# Designing a minibinder for a Clostridium DUF1284 domain-containing protein

Target sequence: MLLLRPHHINCIFFYKGLGYSEDFVKGMNSVLKLIKENPNIEIKLIVKCDKLCDNCPNMQLNNVCITKENVARLDYNTLEIYNLKENQEYAFNEIINIIYKNFNSNKFHKICSSCNWYKEGVCNDNIIADHLKNWSF

Starting binder: MSLQEKIDALIRRQKRIARRAAKRLAKKFRREGLSDIDARMRAHGTTRKSATEAVYIFSQKHGLSDSQVTKIGTELQDHNFRVAKAQ

The predicted pose of the binder on its target:
């Protein structure tokens, strides 16, 4: 079972190898490897720090994100936009079919528009299209 | 000093640290072979982690609420990103 905060769904799905640190990159690649090797892995959606947060520069020593209220709001927006439920378990393939089989890039842009790297153009429609080809539906 | 004056001083100090560090870190990461965007992202990650640690220590000492910490963290995150982006 993998615990995942909702707004990390897009980050995992469209990850291209950039990161805040070597440990961040290793953590992202570890999660991606686990999912690719276990495409039916059970995922529980949680509105709190997950494994990706462990290496995030916003992680505090008390295991609370320094921008806790902002990222929680982003998580609840993601749940609403993607029609997913907090604390529900999903197979990863189930999430992929709900969100990406008939992908609507407007939903992606609504969720990620406040991210600094999105604003920089690091995450864009071309990257989304390329990564949709790499995931098995 | 009032709590707000101490918060303002913390923010000013963390912004100054980020400005000084971002150029050095971006140059360091480029010398290590990272692309321009990777070097800037790593510099931002490093200065942001440092700011997070400083804010955490301050917040525990002064009993700040989650709302106060989010406000301070967001301001420092946005500043430190702009400084790293400029490198």
């Amino acid at each position: 079972m993998l615990l995942l905060r909702p707004h990390h769904i897009n980050c995992i799905f469209f990850y291209k190898g950039l990161g805040y640190s070597e440990d961040f990159v290793k953590g992202m690649n570890s999660v991606l490897k686990l999912i690719k090797e276990n495409p039916n892995i059970e995922i529980k959606l949680i509105v709190k720090c997950d494994k990706l947060c462990d290496n995030c520069p916003n992680m505090q020593l008390n295991n609370v994100c320094i921008t806790k209220e902002n990222v929680a709001r982003l998580d609840y927006n993601t749940l609403e936009i993607y029609n997913l439920k907090e604390n529900q378990e999903y197979a990863f393939n189930e999430i992929i079919n709900i969100i990406y089989k008939n992908f609507n890039s407007n939903k992606f842009h609504k969720i990620c528009s406040s991210c600094n790297w999105y604003k920089e153009g690091v995450c864009n429609d071309n990257i989304i299209a390329d990564h949709l080809k790499n995931w098995s539906f | 000093m009032s709590l707000q004056e101490k918060i303002d001083a913390l923010i000013r100090r963390q912004k100054r640290i980020a400005r000084r560090a971002a150029k050095r870190l971006a140059k360091k990461f480029r010398r290590e072979g990272l692309s321009d965007i990777d070097a800037r992202m790593r510099a931002h990650g490093t200065t942001r982690k440092s700011a997070t640690e400083a804010v955490y220590i301050f917040s525990q000492k002064h009993g700040l609420s989650d709302s106060q910490v989010t406000k301070i963290g967001t301001e420092l995150q946005d500043h430190n990103f702009r400084v790293a982006k400029a490198q």

All structures and binding effects described here come from computation, not measurement.

## The binder's second and third helices

Q: In the starting binder, our reference, Arg48 on helix 2 packs against target Pro57 and Asn58 and hydrogen-bonds to the latter. How does binding shift, if at all, with p.Arg48Tyr?

A: It is not predicted to shift appreciably, so the reference stands. Tyrosine makes the same contacts, suggesting that they need no positive charge.

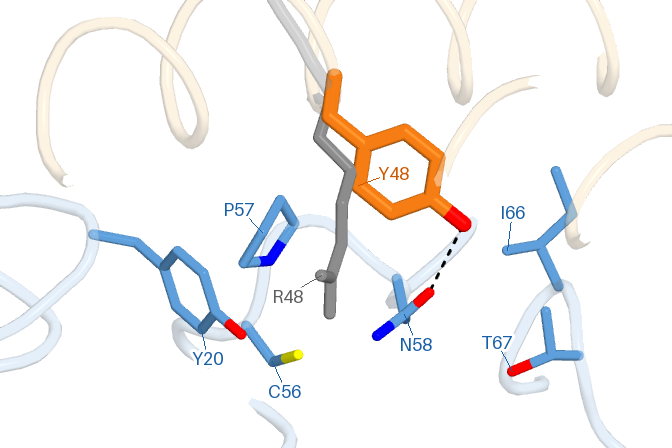
The p.Arg48Tyr change near target Pro57 and Asn58, with the old side chain gray, the new one orange and target residues blue. Throughout, dashed lines are the polar contacts of just the one model drawn; the text follows the consensus of the predictions, so the two can differ.

Q: Binder Asp78, on helix 3, only grazes target Asn116. Is p.Asp78Lys worth making?

A: Probably not; binding is predicted to fall sharply. Lysine finds no lasting partner on the target. The charge reversal may matter, but the contacts do not explain so large a loss.

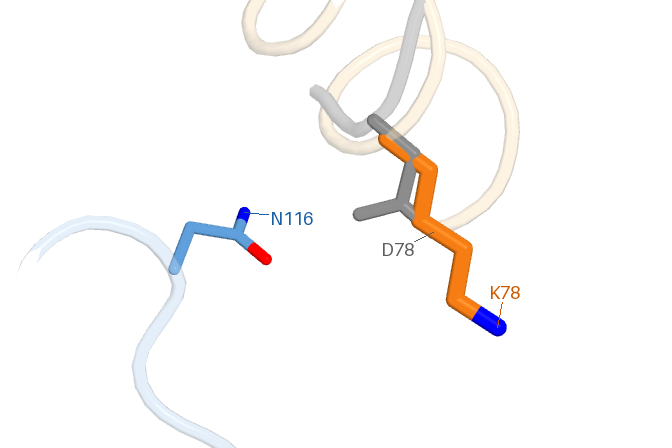
The p.Asp78Lys change near target Asn116.

Q: Binder Arg42, on helix 2, hydrogen-bonds to the backbone of target Gly19 and lies against Tyr20, Ser21 and Glu22. Is binding worse or better with p.Arg42His?

A: Worse, by prediction. Histidine still touches Tyr20 and Ser21 but bonds to the Glu22 backbone instead of Gly19. Binder Asp38 and Met41 lose contact with target Leu18 and Tyr20, respectively. Arginine's reach probably helps seat the helix on this loop.

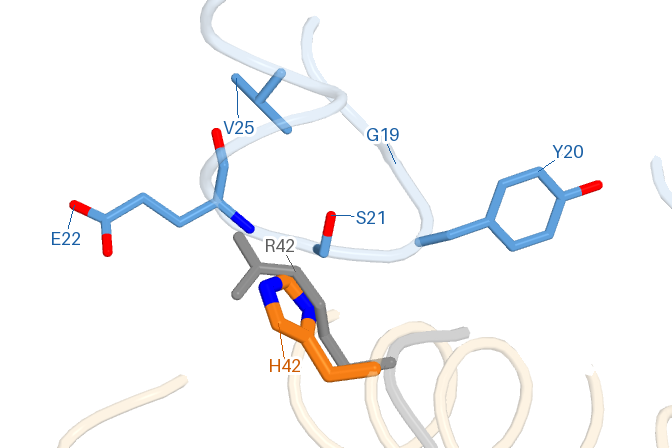
The p.Arg42His change near target Gly19, Tyr20, Ser21 and Glu22.

## Around target Thr67 and Asn70

Q: Binder Thr70, on helix 3, rests on target Thr67 and Glu69 and hydrogen-bonds to the Glu69 backbone. Which way does binding move, if at all, with p.Thr70Tyr?

A: It is predicted to move downward. Tyrosine extends the packing to target Asn70 but loses the backbone bond, which likely needs a hydroxyl held close to the binder's helix.

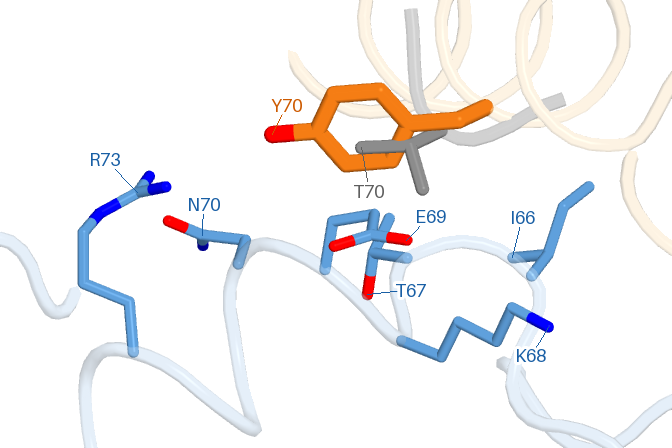
The p.Thr70Tyr change near target Thr67, Glu69 and Asn70.

Q: One helical turn along, binder Thr74 hydrogen-bonds to target Asn70. Would p.Thr74His be worthwhile?

A: Probably not; weaker binding is expected. Histidine keeps the bond and packs on target Thr67 and Asn70, but binder Thr70 loses Thr67 and binder His44 loses target Tyr20. The larger ring may displace its neighbors.

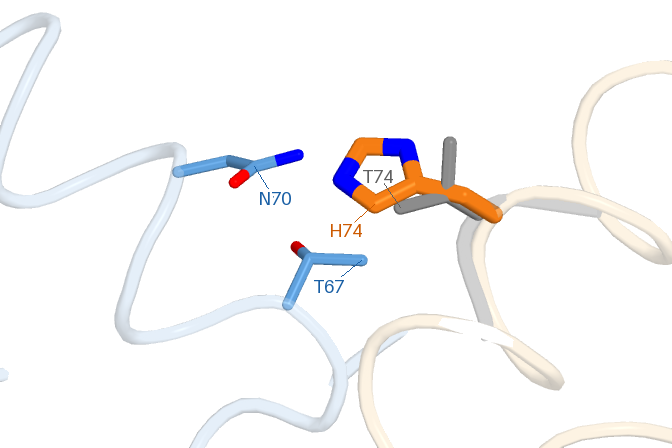
The p.Thr74His change near target Thr67 and Asn70.

## The stretch from target Gln60 to Glu69

Q: Binder Tyr56, on helix 2, lies across the target loop residues Gln60, Leu61 and Asn62. Does p.Tyr56His make binding worse or better?

A: Worse, in the model, even though histidine touches all three and adds a hydrogen bond to Gln60. Tyrosine's larger, less polar ring may cover the loop better.

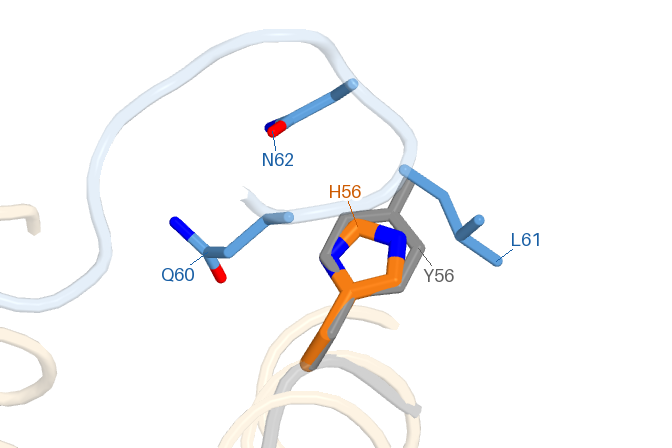
The p.Tyr56His change near target Gln60, Leu61 and Asn62.

Q: Binder Asp66, on helix 3, forms a salt bridge with target Lys68. What shift in binding, if any, comes with p.Asp66Asn?

A: A steep drop is predicted. Asparagine only brushes target Lys68 and Glu69. Because it is about the same size as aspartate, the missing negative charge is the likely cause.

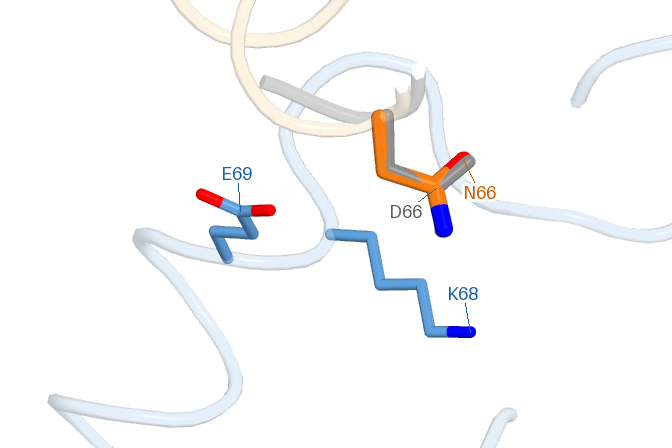
The p.Asp66Asn change near target Lys68 and Glu69.

Q: Binder Val69, on helix 3, packs against target Ile66. Is p.Val69Tyr worth it?

A: Probably not; predicted binding falls a long way. The model cannot place this variant on the target reliably, so its contacts are unknown. A bulky ring may simply not fit where valine does.

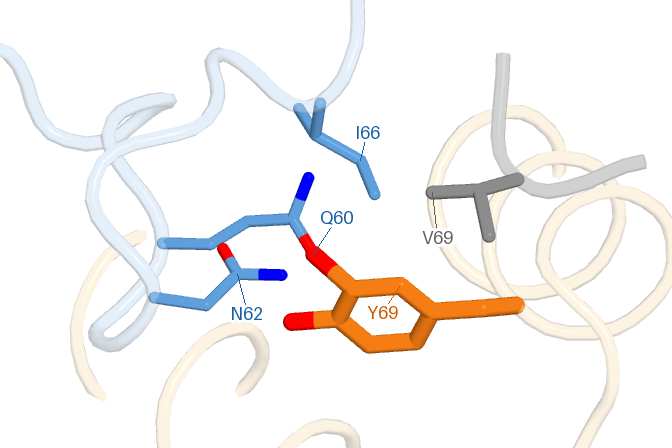
The p.Val69Tyr change near target Gln60, Asn62 and Ile66.

## Helix 2 and the target's loops

Q: Binder His44 packs against two target aromatics, Tyr20 and Trp117. Is binding worse or better with p.His44Gln?

A: Better, by prediction, and this variant becomes the reference. Glutamine keeps both contacts. Elsewhere, binder Arg48 reaches target Tyr20, and binder Ser67 and Thr70 gain hydrogen bonds to target Glu69 and the Lys68 backbone, respectively. The flexible amide may let both helices settle more closely.

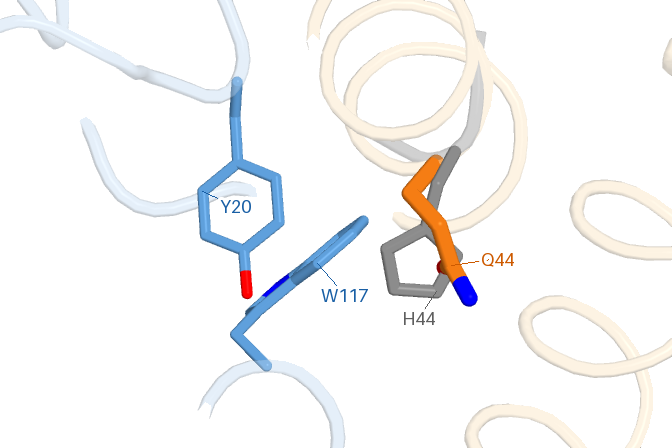
The p.His44Gln change near target Tyr20 and Trp117.

Q: With Gln44 in place, binder Tyr56 still covers target Gln60, Leu61 and Asn62. How does binding shift, if at all, with p.Tyr56His now?

A: The predicted shift is downward. Histidine again keeps the three contacts and bonds to Gln60. In both backgrounds, that bond seems a poor exchange for the larger ring.

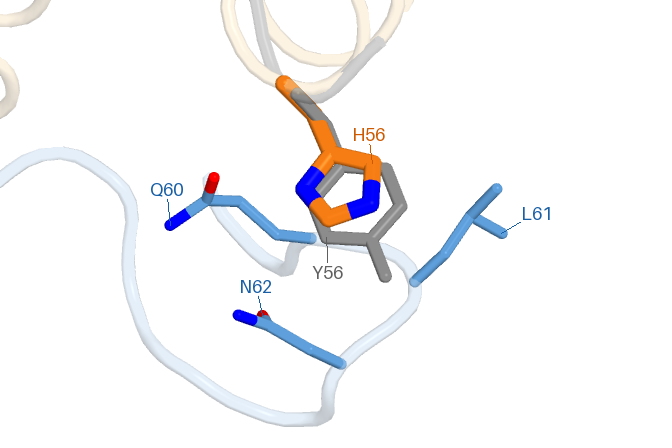
The p.Tyr56His change in the Gln44 binder, near target Gln60, Leu61 and Asn62.

Q: Binder Thr52 hydrogen-bonds to the backbone of target Pro57 and nestles against Asn58, Gln60 and Ile66. Is p.Thr52Asn worth making?

A: Probably not; binding is expected to weaken. Asparagine bonds to the backbones of Pro57, Asn58 and Met59 and to Gln60, while still touching Ile66. Those bonds may not repay the cost of stripping water from the amide, and threonine's methyl may suit Ile66 better.

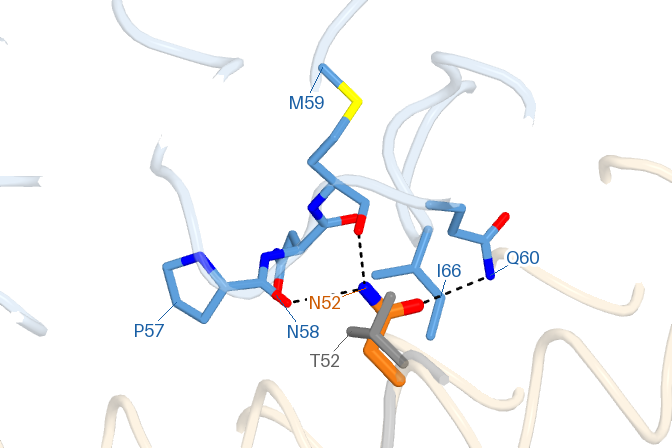
The p.Thr52Asn change near target Pro57, Asn58, Met59, Gln60 and Ile66.

Q: Binder Met41 sits among target Leu18, Gly19, Tyr20 and Trp117. Is binding worse or better with p.Met41Ile?

A: Neither; it is predicted to stay about level, and Met41 remains. Isoleucine loses Leu18, and binder Lys85 loses its salt bridge to target Glu120. Keeping a nonpolar side chain against the other three residues appears sufficient.

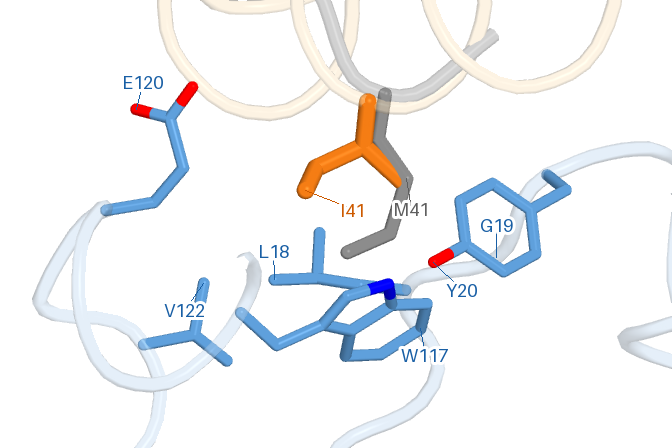
The p.Met41Ile change near target Leu18, Gly19, Tyr20 and Trp117.

## Beside target Pro57

Q: In the reference, binder Arg48 hydrogen-bonds to target Tyr20 and packs on both Tyr20 and Pro57. Does binding shift with p.Arg48Met?

A: It is predicted to shift upward, making this the new reference. Methionine gives up Tyr20 and packs on target Pro57 and Ile66, while binder Arg40 loses a salt bridge to target Glu120. A flexible nonpolar chain probably suits Pro57 and Ile66, a pair that neither arginine nor the earlier tyrosine bridged.

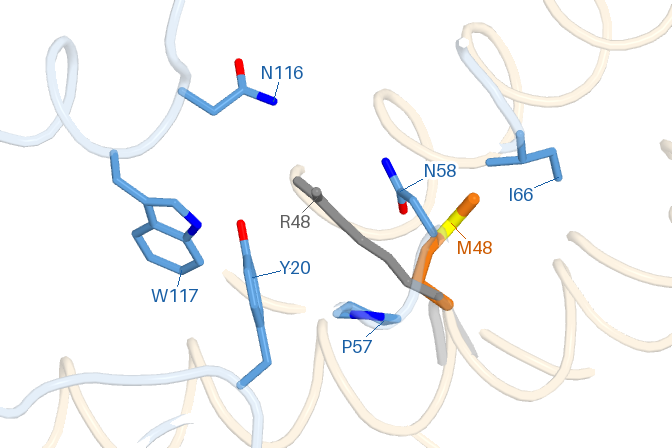
The p.Arg48Met change near target Tyr20, Pro57 and Ile66.

Q: Binder Met48 now spans target Pro57 and Ile66. Would p.Met48Gly be worthwhile?

A: Probably not; a fall in binding is predicted. Glycine hardly reaches Pro57 and loses Ile66, and contacts along helix 3 rearrange. Removing the side chain likely leaves a gap, and glycine also tends to destabilize helices.

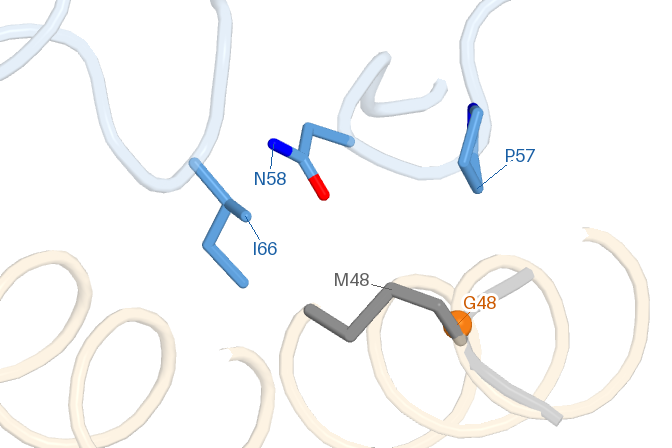
The p.Met48Gly change near target Pro57 and Ile66.

## Beside target Glu69

Q: Binder Ser67, on helix 3, hydrogen-bonds through its backbone to target Glu69. Is binding worse or better with p.Ser67Pro?

A: Neither; little difference is predicted, so serine stays. Proline has no backbone NH to donate and packs against Glu69 instead, while binder Asp66 moves near that like-charged residue. The backbone bond appears dispensable.

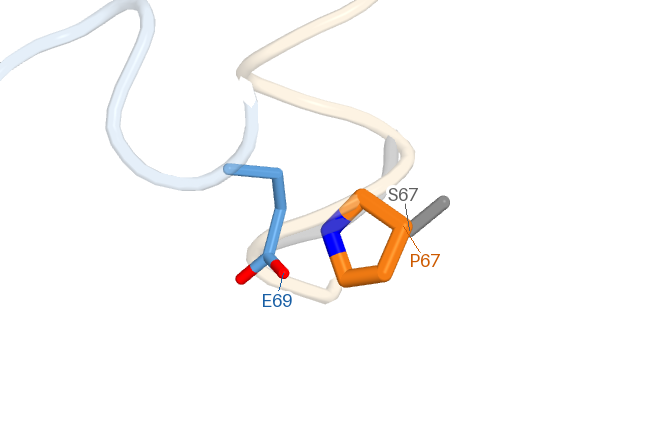
The p.Ser67Pro change near target Glu69.

Q: Starting again from binder Ser67 and its backbone bond to target Glu69, how does binding shift, if at all, with p.Ser67Lys?

A: No real shift is expected, and the reference stands. Lysine touches Glu69 without forming a salt bridge. As with proline, this suggests a tolerant position.

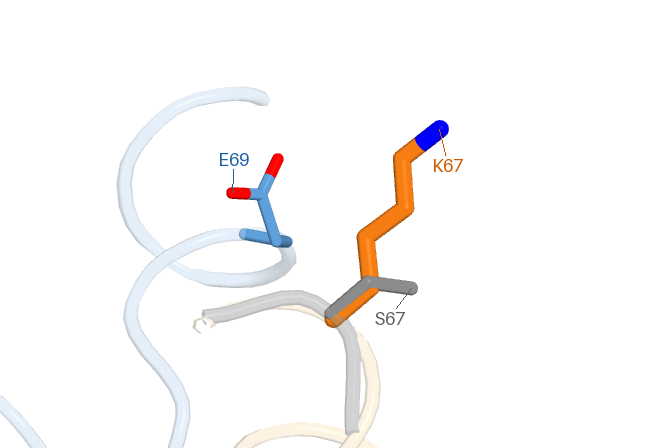
The p.Ser67Lys change near target Glu69.

## What this target wants from a binder

The best design carries p.His44Gln + p.Arg48Met. It is predicted to bind far better than the starting binder, and its interface is modelled with confidence.

Final binder: MSLQEKIDALIRRQKRIARRAAKRLAKKFRREGLSDIDARMRAQGTTMKSATEAVYIFSQKHGLSDSQVTKIGTELQDHNFRVAKAQ

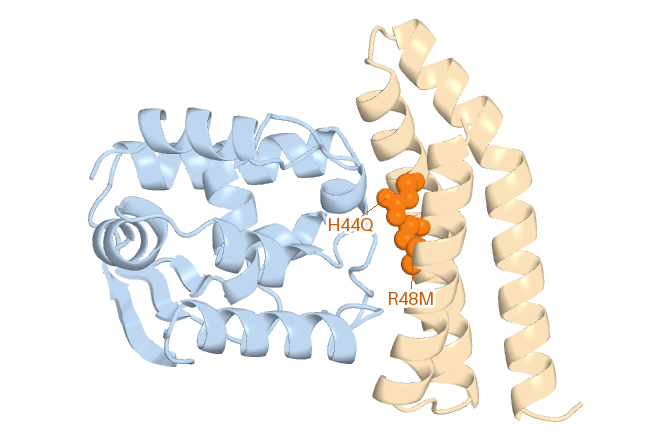
The whole final complex, with the target pale blue, the binder pale orange and the changed side chains as orange spheres.

On binder helix 2, the predictions favor a flexible amide at 44, which in the final model hydrogen-bonds to target Trp117, and methionine at 48 against target Pro57 and Ile66. They also favor a nonpolar residue at 41, arginine at 42 reaching the target Gly19 backbone, and threonine at 52 and tyrosine at 56 along the target loop from Pro57 to Asn62.

On helix 3, they favor a negative charge at 66 facing target Lys68, compact valine at 69 against target Ile66, and small hydroxyl side chains at 70 and 74. Position 67 tolerates varied chemistry. Binder Ile37, Phe81 and Lys85 also contact the target around Trp117, Glu120 and Val122, but their importance is untested.

The largest predicted losses come from neutralizing binder Asp66, reversing the charge of Asp78 and putting a bulky ring at 69. The predictions also discourage rings at 70 and 74, glycine at 48, and trading a well-packed side chain for extra hydrogen bonds at 52 or 56.